The target is the DNA repair protein RecO: MMAKAEGIIIRTTDYGETNKIVTLYTKEFGKIGLMARGAKKPKNTLSAVSHVLFYGLCLFSKGRGLGTLYQAETLNSFRTIREDIEKMGYAALILELTDRLTEEGQPTQGVFNLLRDILLLIEKGTDPAVLAAIYAMKMMPFAGISPELNKCVHCGNQHITYSFSISGGGFLCPNCQHTDEYALQLSPGVQKLLPIIKAVPLERLGKVSLKPKTIGEIESIIYAYYEQNAGIKLRSRHFLEQLSKFRTK

The starting binder is a nanobody, numbered sequentially along its chain: EVQLVESGGGLVQPGGSLRLSCAASGFFTISRWSIGWVRRAPGKGEELVARIIAAVDKTYYADSVKGRFTISADISKNTAYLQMNSLRVEDTAVYYCARVLGGSSSSYKLDIWGQGTLVTVSS

Predicted structure:
Amino acid sequence: MMAKAEGIIIRTTDYGETNKIVTLYTKEFGKIGLMARGAKKPKNTLSAVSHVLFYGLCLFSKGRGLGTLYQAETLNSFRTIREDIEKMGYAALILELTDRLTEEGQPTQGVFNLLRDILLLIEKGTDPAVLAAIYAMKMMPFAGISPELNKCVHCGNQHITYSFSISGGGFLCPNCQHTDEYALQLSPGVQKLLPIIKAVPLERLGKVSLKPKTIGEIESIIYAYYEQNAGIKLRSRHFLEQLSKFRTK
Amino acid sequence: EVQLVESGGGLVQPGGSLRLSCAASGFFTISRWSIGWVRRAPGKGEELVARIIAAVDKTYYADSVKGRFTISADISKNTAYLQMNSLRVEDTAVYYCARVLGGSSSSYKLDIWGQGTLVTVSS
Repeated sequence: MMAKAEGIIIRTTDYGETNKIVTLYTKEFGKIGLMARGAKKPKNTLSAVSHVLFYGLCLFSKGRGLGTLYQAETLNSFRTIREDIEKMGYAALILELTDRLTEEGQPTQGVFNLLRDILLLIEKGTDPAVLAAIYAMKMMPFAGISPELNKCVHCGNQHITYSFSISGGGFLCPNCQHTDEYALQLSPGVQKLLPIIKAVPLERLGKVSLKPKTIGEIESIIYAYYEQNAGIKLRSRHFLEQLSKFRTK
Repeated sequence: EVQLVESGGGLVQPGGSLRLSCAASGFFTISRWSIGWVRRAPGKGEELVARIIAAVDKTYYADSVKGRFTISADISKNTAYLQMNSLRVEDTAVYYCARVLGGSSSSYKLDIWGQGTLVTVSS
């Protein structure tokens, strides 16, 4: 079956001497695997488009198992991301998370638009660390690990201060501290920001910048939460942690 | 304390139907977590037959039950359901509901288990 769809390549794998298998994330068909024949040959038309972070209109065959990529037309090259090692690192993290949270052949409502819009905002110059944190928080429901950030996860009451319980899945008030001896203490800024990061619509996101210590604390919580509650340990996270050591000086 | 309580098991003839319920209590909410149905038959390992992430209407079915079983949820009742149609003798098992941790159908963990409900498909 021949199909045409807007898509983003989230993963590639070499196949033999001349080919690639690309994993294309599409709105209508979800995540699909495609053979990109001749993609490793410099003069082949597919070689320029068969890369991670490709975004455009793709013509492909779809059926049971591996399809075939025939043509692709770039809609945005993401040049600004590709030319900046930090932006590329966060884009890689976003794509890796998308790959880990999605099933082949299962379209998931809203994920493509969120992925596309986050990447476009990074390209436009919005802080990539903040955008990656927003993406990771918004994707938590699709992993079945949505945190409770509006009330105590144990008693349901609202409080002025909370700790964060990874195992309990959200905020924990002082009266319920006994339910999780490993609950994380939160700086007041992080306690305020976590529900905002989860809930903010991308179209309402203005120019935003967070202090390195604040975004670092938020990142630590988010990725520990994914590891413990979804079994997701992101390889791109290690690279970004090494890069952040040079930024915080 | 979190509890998952299954109900609806019983004896049914081949081709028949049953509906299982899994009521969650305590601070477990199916609006924030994923829940699934796992079955165990004598002499066999466990099989995740269905999973739902109710907040985003995402479901998974094992190939062995696809087209015959339907998982659903009522968030207001904090309850998940498994509608089992066109039952076969090989569907005989103890059915458990459990919290499913993990982002994919091939990489998951099961914790917080119910006590189970027996389904017997026999003439």

All the structures and outcomes that follow are computed predictions, and none has been checked at the bench.

We begin with K58→S, in the binder's CDR2, and this candidate is predicted to bind more weakly. The lysine only grazes RecO's L101, Q106 and F142, and the serine makes no lasting contact. Over in CDR1, R32 loses a hydrogen bond to the backbone of target S146 and its contact with E148, while binder W33 leaves target G169. The cost may therefore be partly indirect. The starting design remains the parent, the one we build on.

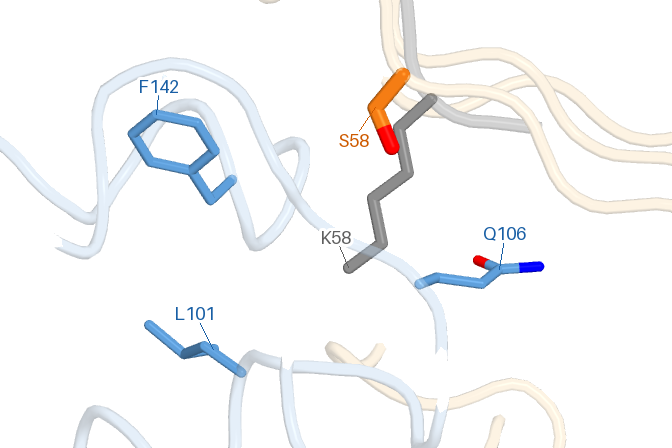
K58→S near target L101, Q106 and F142, with the old side chain gray, the new one orange and the target's residues blue. Each close-up shows one of several predicted models, with close polar atoms joined by dashes; some don't hold up in repeat predictions, and the text doesn't count them.

Next comes L101→K + S104→R + S107→D, all in CDR3, and computed binding goes up. K101 still rests against target N229, as the leucine did, and adds a hydrogen bond to it. R104 lies along target R100 and T102, although this brings it near the positive charges of K31 and R100. D107 forms a salt bridge with target R100, where the serine had no steady partner.

Binder R51 and K58 also gain hydrogen bonds to the target backbone, at A143 and F142 respectively, while binder S34 loses its bond to target G144. The new polar pairings plausibly help, but we can't divide the credit. This candidate becomes the parent.

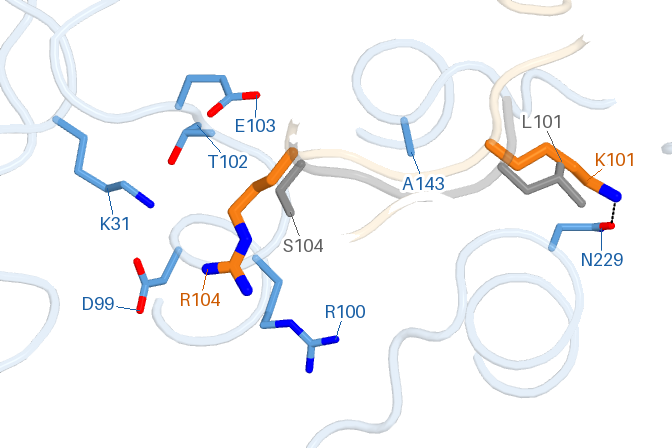
S104→R and L101→K, with target K31, R100, T102 and N229.

With R32→Y + K58→R + V100→R, one mutation in each CDR, we get a large predicted loss. Y32 keeps the main-chain pairing with target S146 and lies over S146, P147 and E148, but it lacks the arginine's additional hydrogen bonds to the backbone of S146 and G169. R58 bonds to target T108 instead of the backbone of L101 and F142, and the binder's new R100 finds no steady partner on RecO. Losing R32's bonds is a likely contributor.

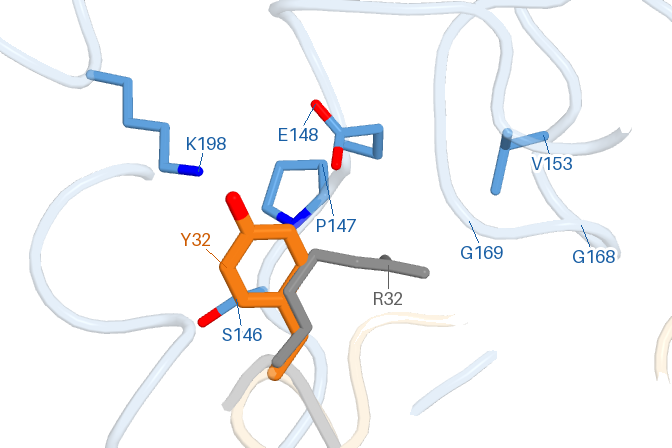
R32→Y beside target S146, P147, E148 and G169.

F27→S, in CDR1 of the same parent, is predicted to be neutral. The phenylalanine sits against target H154, C155 and G156, whereas the serine just brushes V153. That aromatic contact apparently adds little, and we keep the parent.

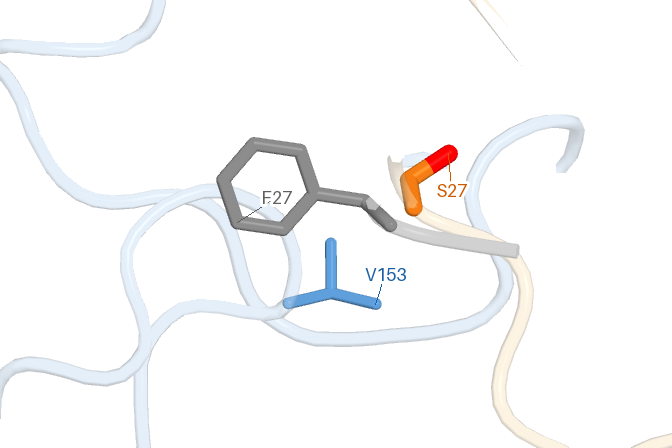
F27→S near target V153, with the old binder laid onto the new pose.

Back in CDR3, D107→W is predicted to diminish binding. The salt bridge to target R100 gives way to an indole ring resting on A230 and G231. Binder R104 gains a bond to the backbone of target D99 but leaves T102, and binder R51 and K58 lose their bonds to target A143 and F142. A negative charge seems to suit this spot better than bulk does, so the aspartate stays.

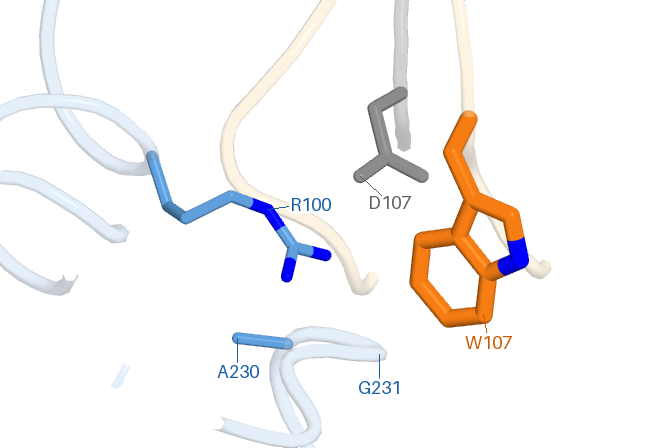
D107→W with target R100, A230 and G231.

Computed binding goes down with G103→S, in the same loop. The glycine lightly touches target R100 through E103, along with F142 and A143. The serine hydrogen-bonds to the backbone of target R100 and leans on L101, but binder R51 and K58 again lose their bonds to target A143 and F142. Perhaps a hydroxyl sits awkwardly among these partly nonpolar neighbours. The mutation is dropped.

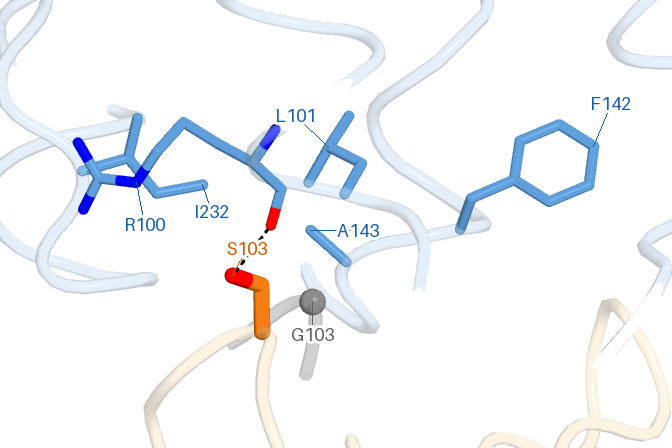
G103→S among target R100, L101, F142, A143 and I232.

The candidate R32→S + V56→Y + V100→I is predicted to bind much more weakly. S32 retains only the main-chain pairing with target S146, giving up the other bonds to S146 and G169 and the contact with E148. In CDR2, the valine touches target P141 and F142, while the larger tyrosine holds only P141. Binder position 100 has no steady target contact either way. Both R32→S and V56→Y could contribute, and the parent stands.

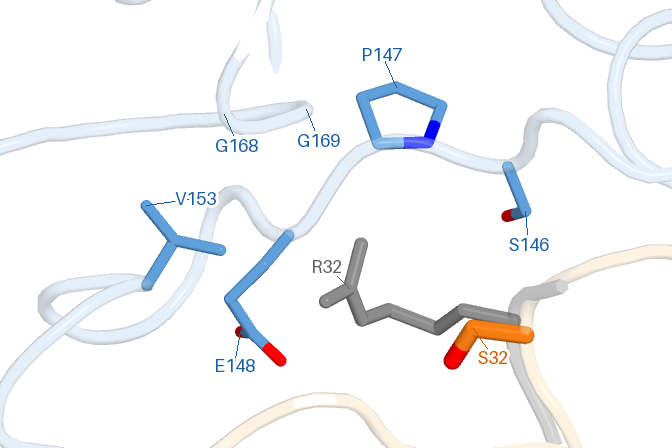
R32→S beside target S146, E148 and G169.

Now take R32→N + I53→Y + S105→R, which is predicted to be deleterious. N32 stays against target S146 and hydrogen-bonds to E148, but lacks the arginine's extra bonds to the target backbone. In CDR2, Y53 spreads over target F142 and A143 as well as G144, the isoleucine's partner. In CDR3, R105 keeps its main-chain bond to target E103 but loses the one made by the serine hydroxyl. The new contacts seem not to repay the lost ones, and nothing is carried forward.

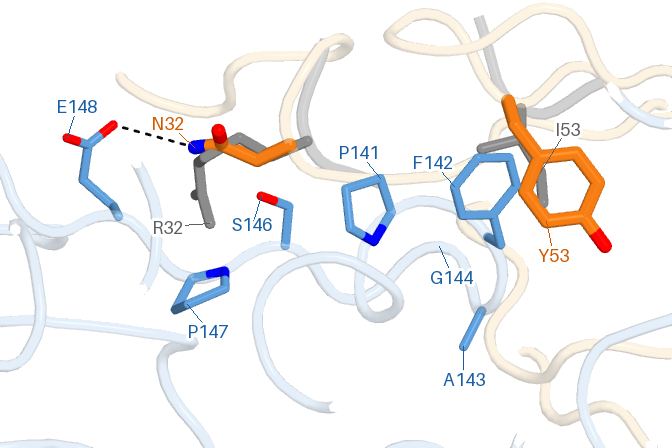
R32→N and I53→Y, with target F142, A143, G144, S146 and E148.

D111→G, late in CDR3, is predicted to boost binding. Neither residue has a steady contact with RecO, so we look elsewhere. Binder R99 now hydrogen-bonds to both the backbone and the side chain of target N229, and binder S34 recovers its main-chain bond to target G144. In exchange, binder R51 and R104 let go of target A143 and T102, respectively. Removing the aspartate may free R99 or let the loop settle differently. This is our new parent.

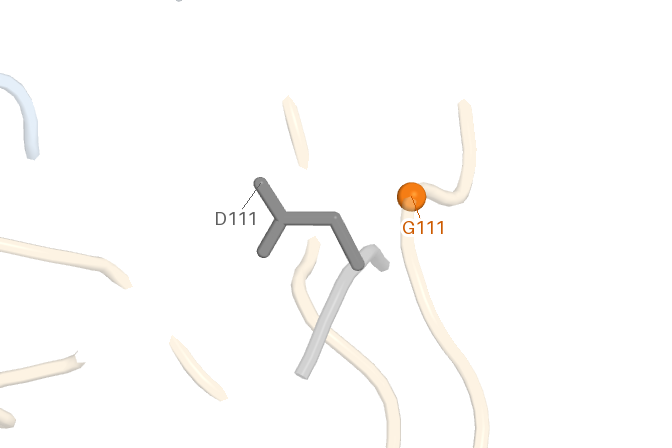
D111→G, with no target residue close enough to be drawn.

For K101→L + R104→S + G111→D, which restores the starting residues at these CDR3 positions, computed binding goes down sharply. In the parent, K101 bonds to the backbone of target Q228 and lies along N229 and A230; leucine keeps only the N229 contact. R104 has a salt bridge and a backbone bond with target D99, and serine has neither. Binder R99 also loses its bonds to target N229, consistent with what we just saw at position 111. Any relief from moving R104's charge away from target R11, K31 and R100 appears too small to compensate, so we keep the parent.

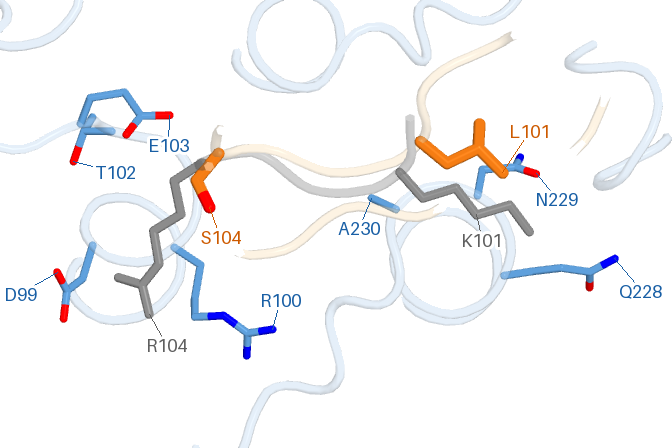
R104→S and K101→L, with target D99, R100, Q228, N229 and A230.

S34→D, in CDR1, brings a large predicted loss. Its main-chain bond to target G144 survives, but binder R32 loses contact with target E148, and binder R99 loses its bond to the side chain of target N229. These changes hardly explain the size of the effect. One possibility is that a carboxylate pays heavily for shedding water so close to the target backbone. Serine is retained.

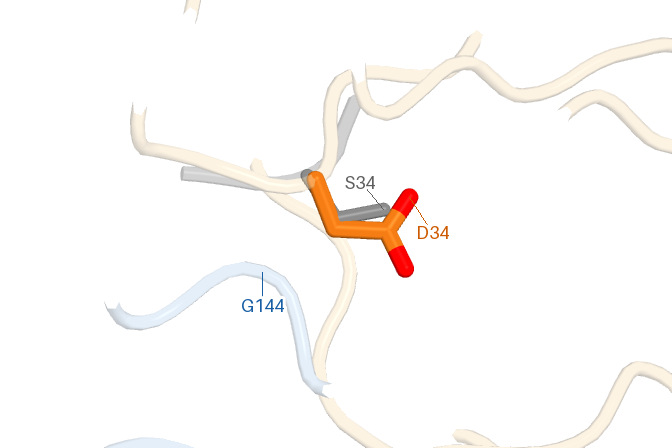
S34→D next to target G144.

The combination I52→L + K58→S + G103→V is predicted to bind more tightly. In CDR3, V103 nestles against target L101 and A143, which the glycine only skimmed. In CDR2, position 52 has no steady target contact before or after, and S58 gives up the lysine's bonds to the backbone of target L101 and F142. Binder R99 settles against target N229, while binder R104 loses its bond to the backbone of target D99.

Since K58→S alone was a predicted loss in the starting design, valine is the tempting explanation: it offers these neighbours a nonpolar surface where serine offered a hydroxyl. No candidate isolates it, though, and all three mutations pass into the new parent.

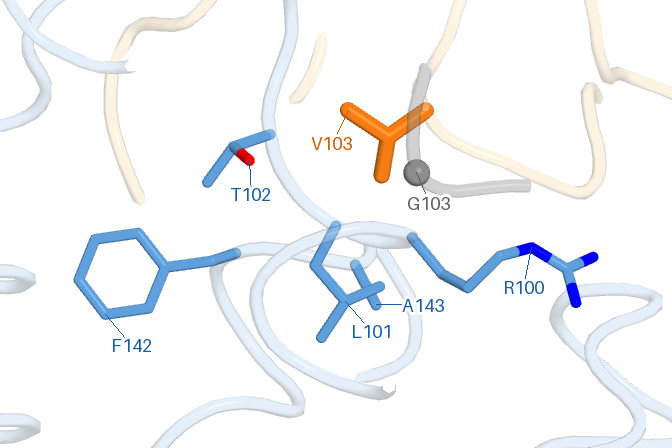
G103→V among target R100, L101, T102, F142 and A143.

W33→R + I53→K + K101→R is predicted to be strongly deleterious. In CDR1, the tryptophan fits against target I145, G169 and N229, whereas arginine makes only glancing contacts. K53 trades the contact with target G144 for a bond to the backbone of F142. R101 keeps the bond to target Q228 but no longer lies along N229 and A230. Each mutation sacrifices a close fit, and the added positive charge may be unwelcome too. The parent is unchanged.

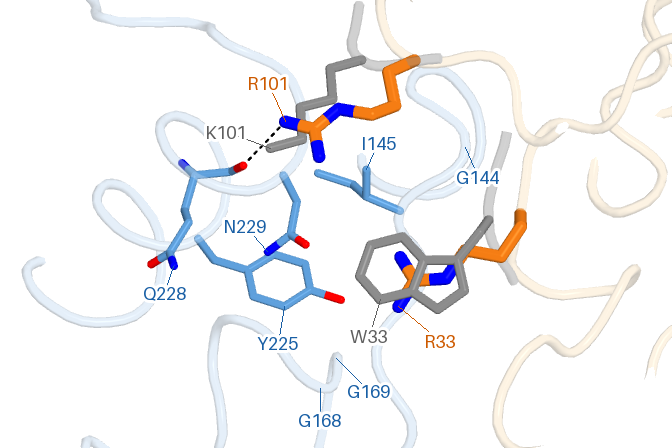
W33→R and K101→R, with target I145, G169, Q228 and N229.

With F27→Q + K101→S + R104→W, computed binding goes down steeply. Q27 still touches target H154. S101 bonds to the backbone of target N229 instead of Q228 and stays against A230. W104 bonds to the backbone of target T102 and rests on E103, but cannot replace the salt bridge to D99. Binder R99 also loses much of its hold on target N229. Because position 27 tolerated serine earlier, the CDR3 mutations are the likelier causes. None of the three is kept.

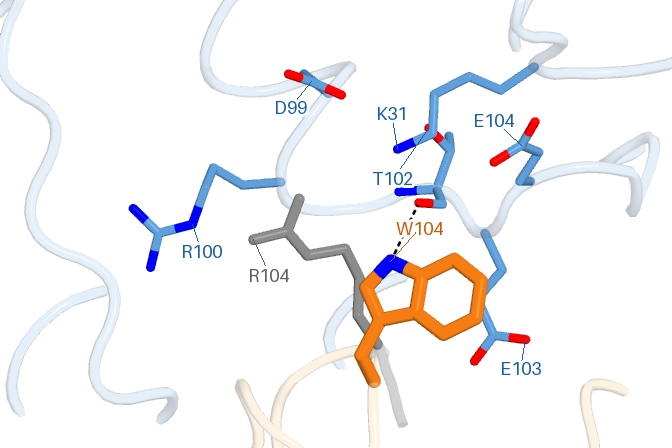
R104→W with target K31, D99, R100, T102 and E103.

The candidate F27→Q + W33→L + D107→Q is predicted to bind far more weakly. Q27 hydrogen-bonds to target H154, but L33 merely grazes target G144 and I145, and uncharged Q107 loses the salt bridge to target R100. Binder R99 loosens from target N229, and binder K101 loses its bond to target Q228. Losing the large ring and the negative charge probably matters most, although their shares are unknown.

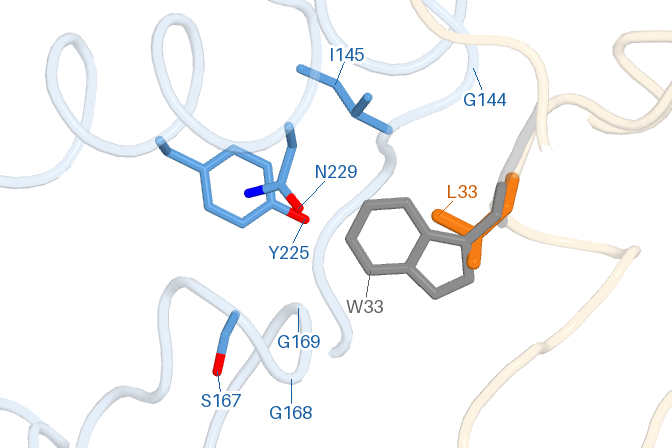
W33→L among target G144, I145, G169 and N229.

The best design overall is therefore the standing parent, I52→L + K58→S + L101→K + G103→V + S104→R + S107→D + D111→G. Its interface is modelled with confidence, and it is predicted to bind much more tightly than the starting nanobody.

Here is its sequence: EVQLVESGGGLVQPGGSLRLSCAASGFFTISRWSIGWVRRAPGKGEELVARLIAAVDSTYYADSVKGRFTISADISKNTAYLQMNSLRVEDTAVYYCARVKGVRSSDYKLGIWGQGTLVTVSS

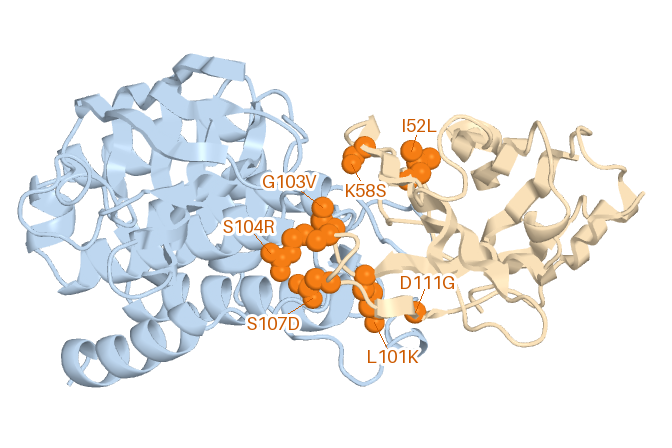
The whole final complex, with the target pale blue, the binder pale orange and the side chains that differ from the start as orange spheres.

So what does RecO want from a binder? In CDR1, the predictions favor main-chain pairing with the target's G144 to S146 loop, supported by an arginine at 32 that reaches the target backbone, a tryptophan at 33 against target I145, G169 and N229, and a small, uncharged serine at 34. Position 27 looks more forgiving. In CDR2, nonpolar I53 and V56 cover target P141, F142 and G144.

In CDR3, they favor a lysine at 101 along target Q228 to A230, a valine at 103 against target L101 and A143, and a serine at 105 bonded to target E103. They also favor matched charges, with binder R104 facing target D99 and binder D107 facing target R100, and a glycine at 111, which appears to let binder R99 engage target N229.

Many of these preferences rest on mutations made together, including the case against replacing R32 or W33. The most direct warnings come from single mutations, where the predictions argue against aspartate at 34, serine at 103 and tryptophan at 107, and against removing K58 with no accompanying change.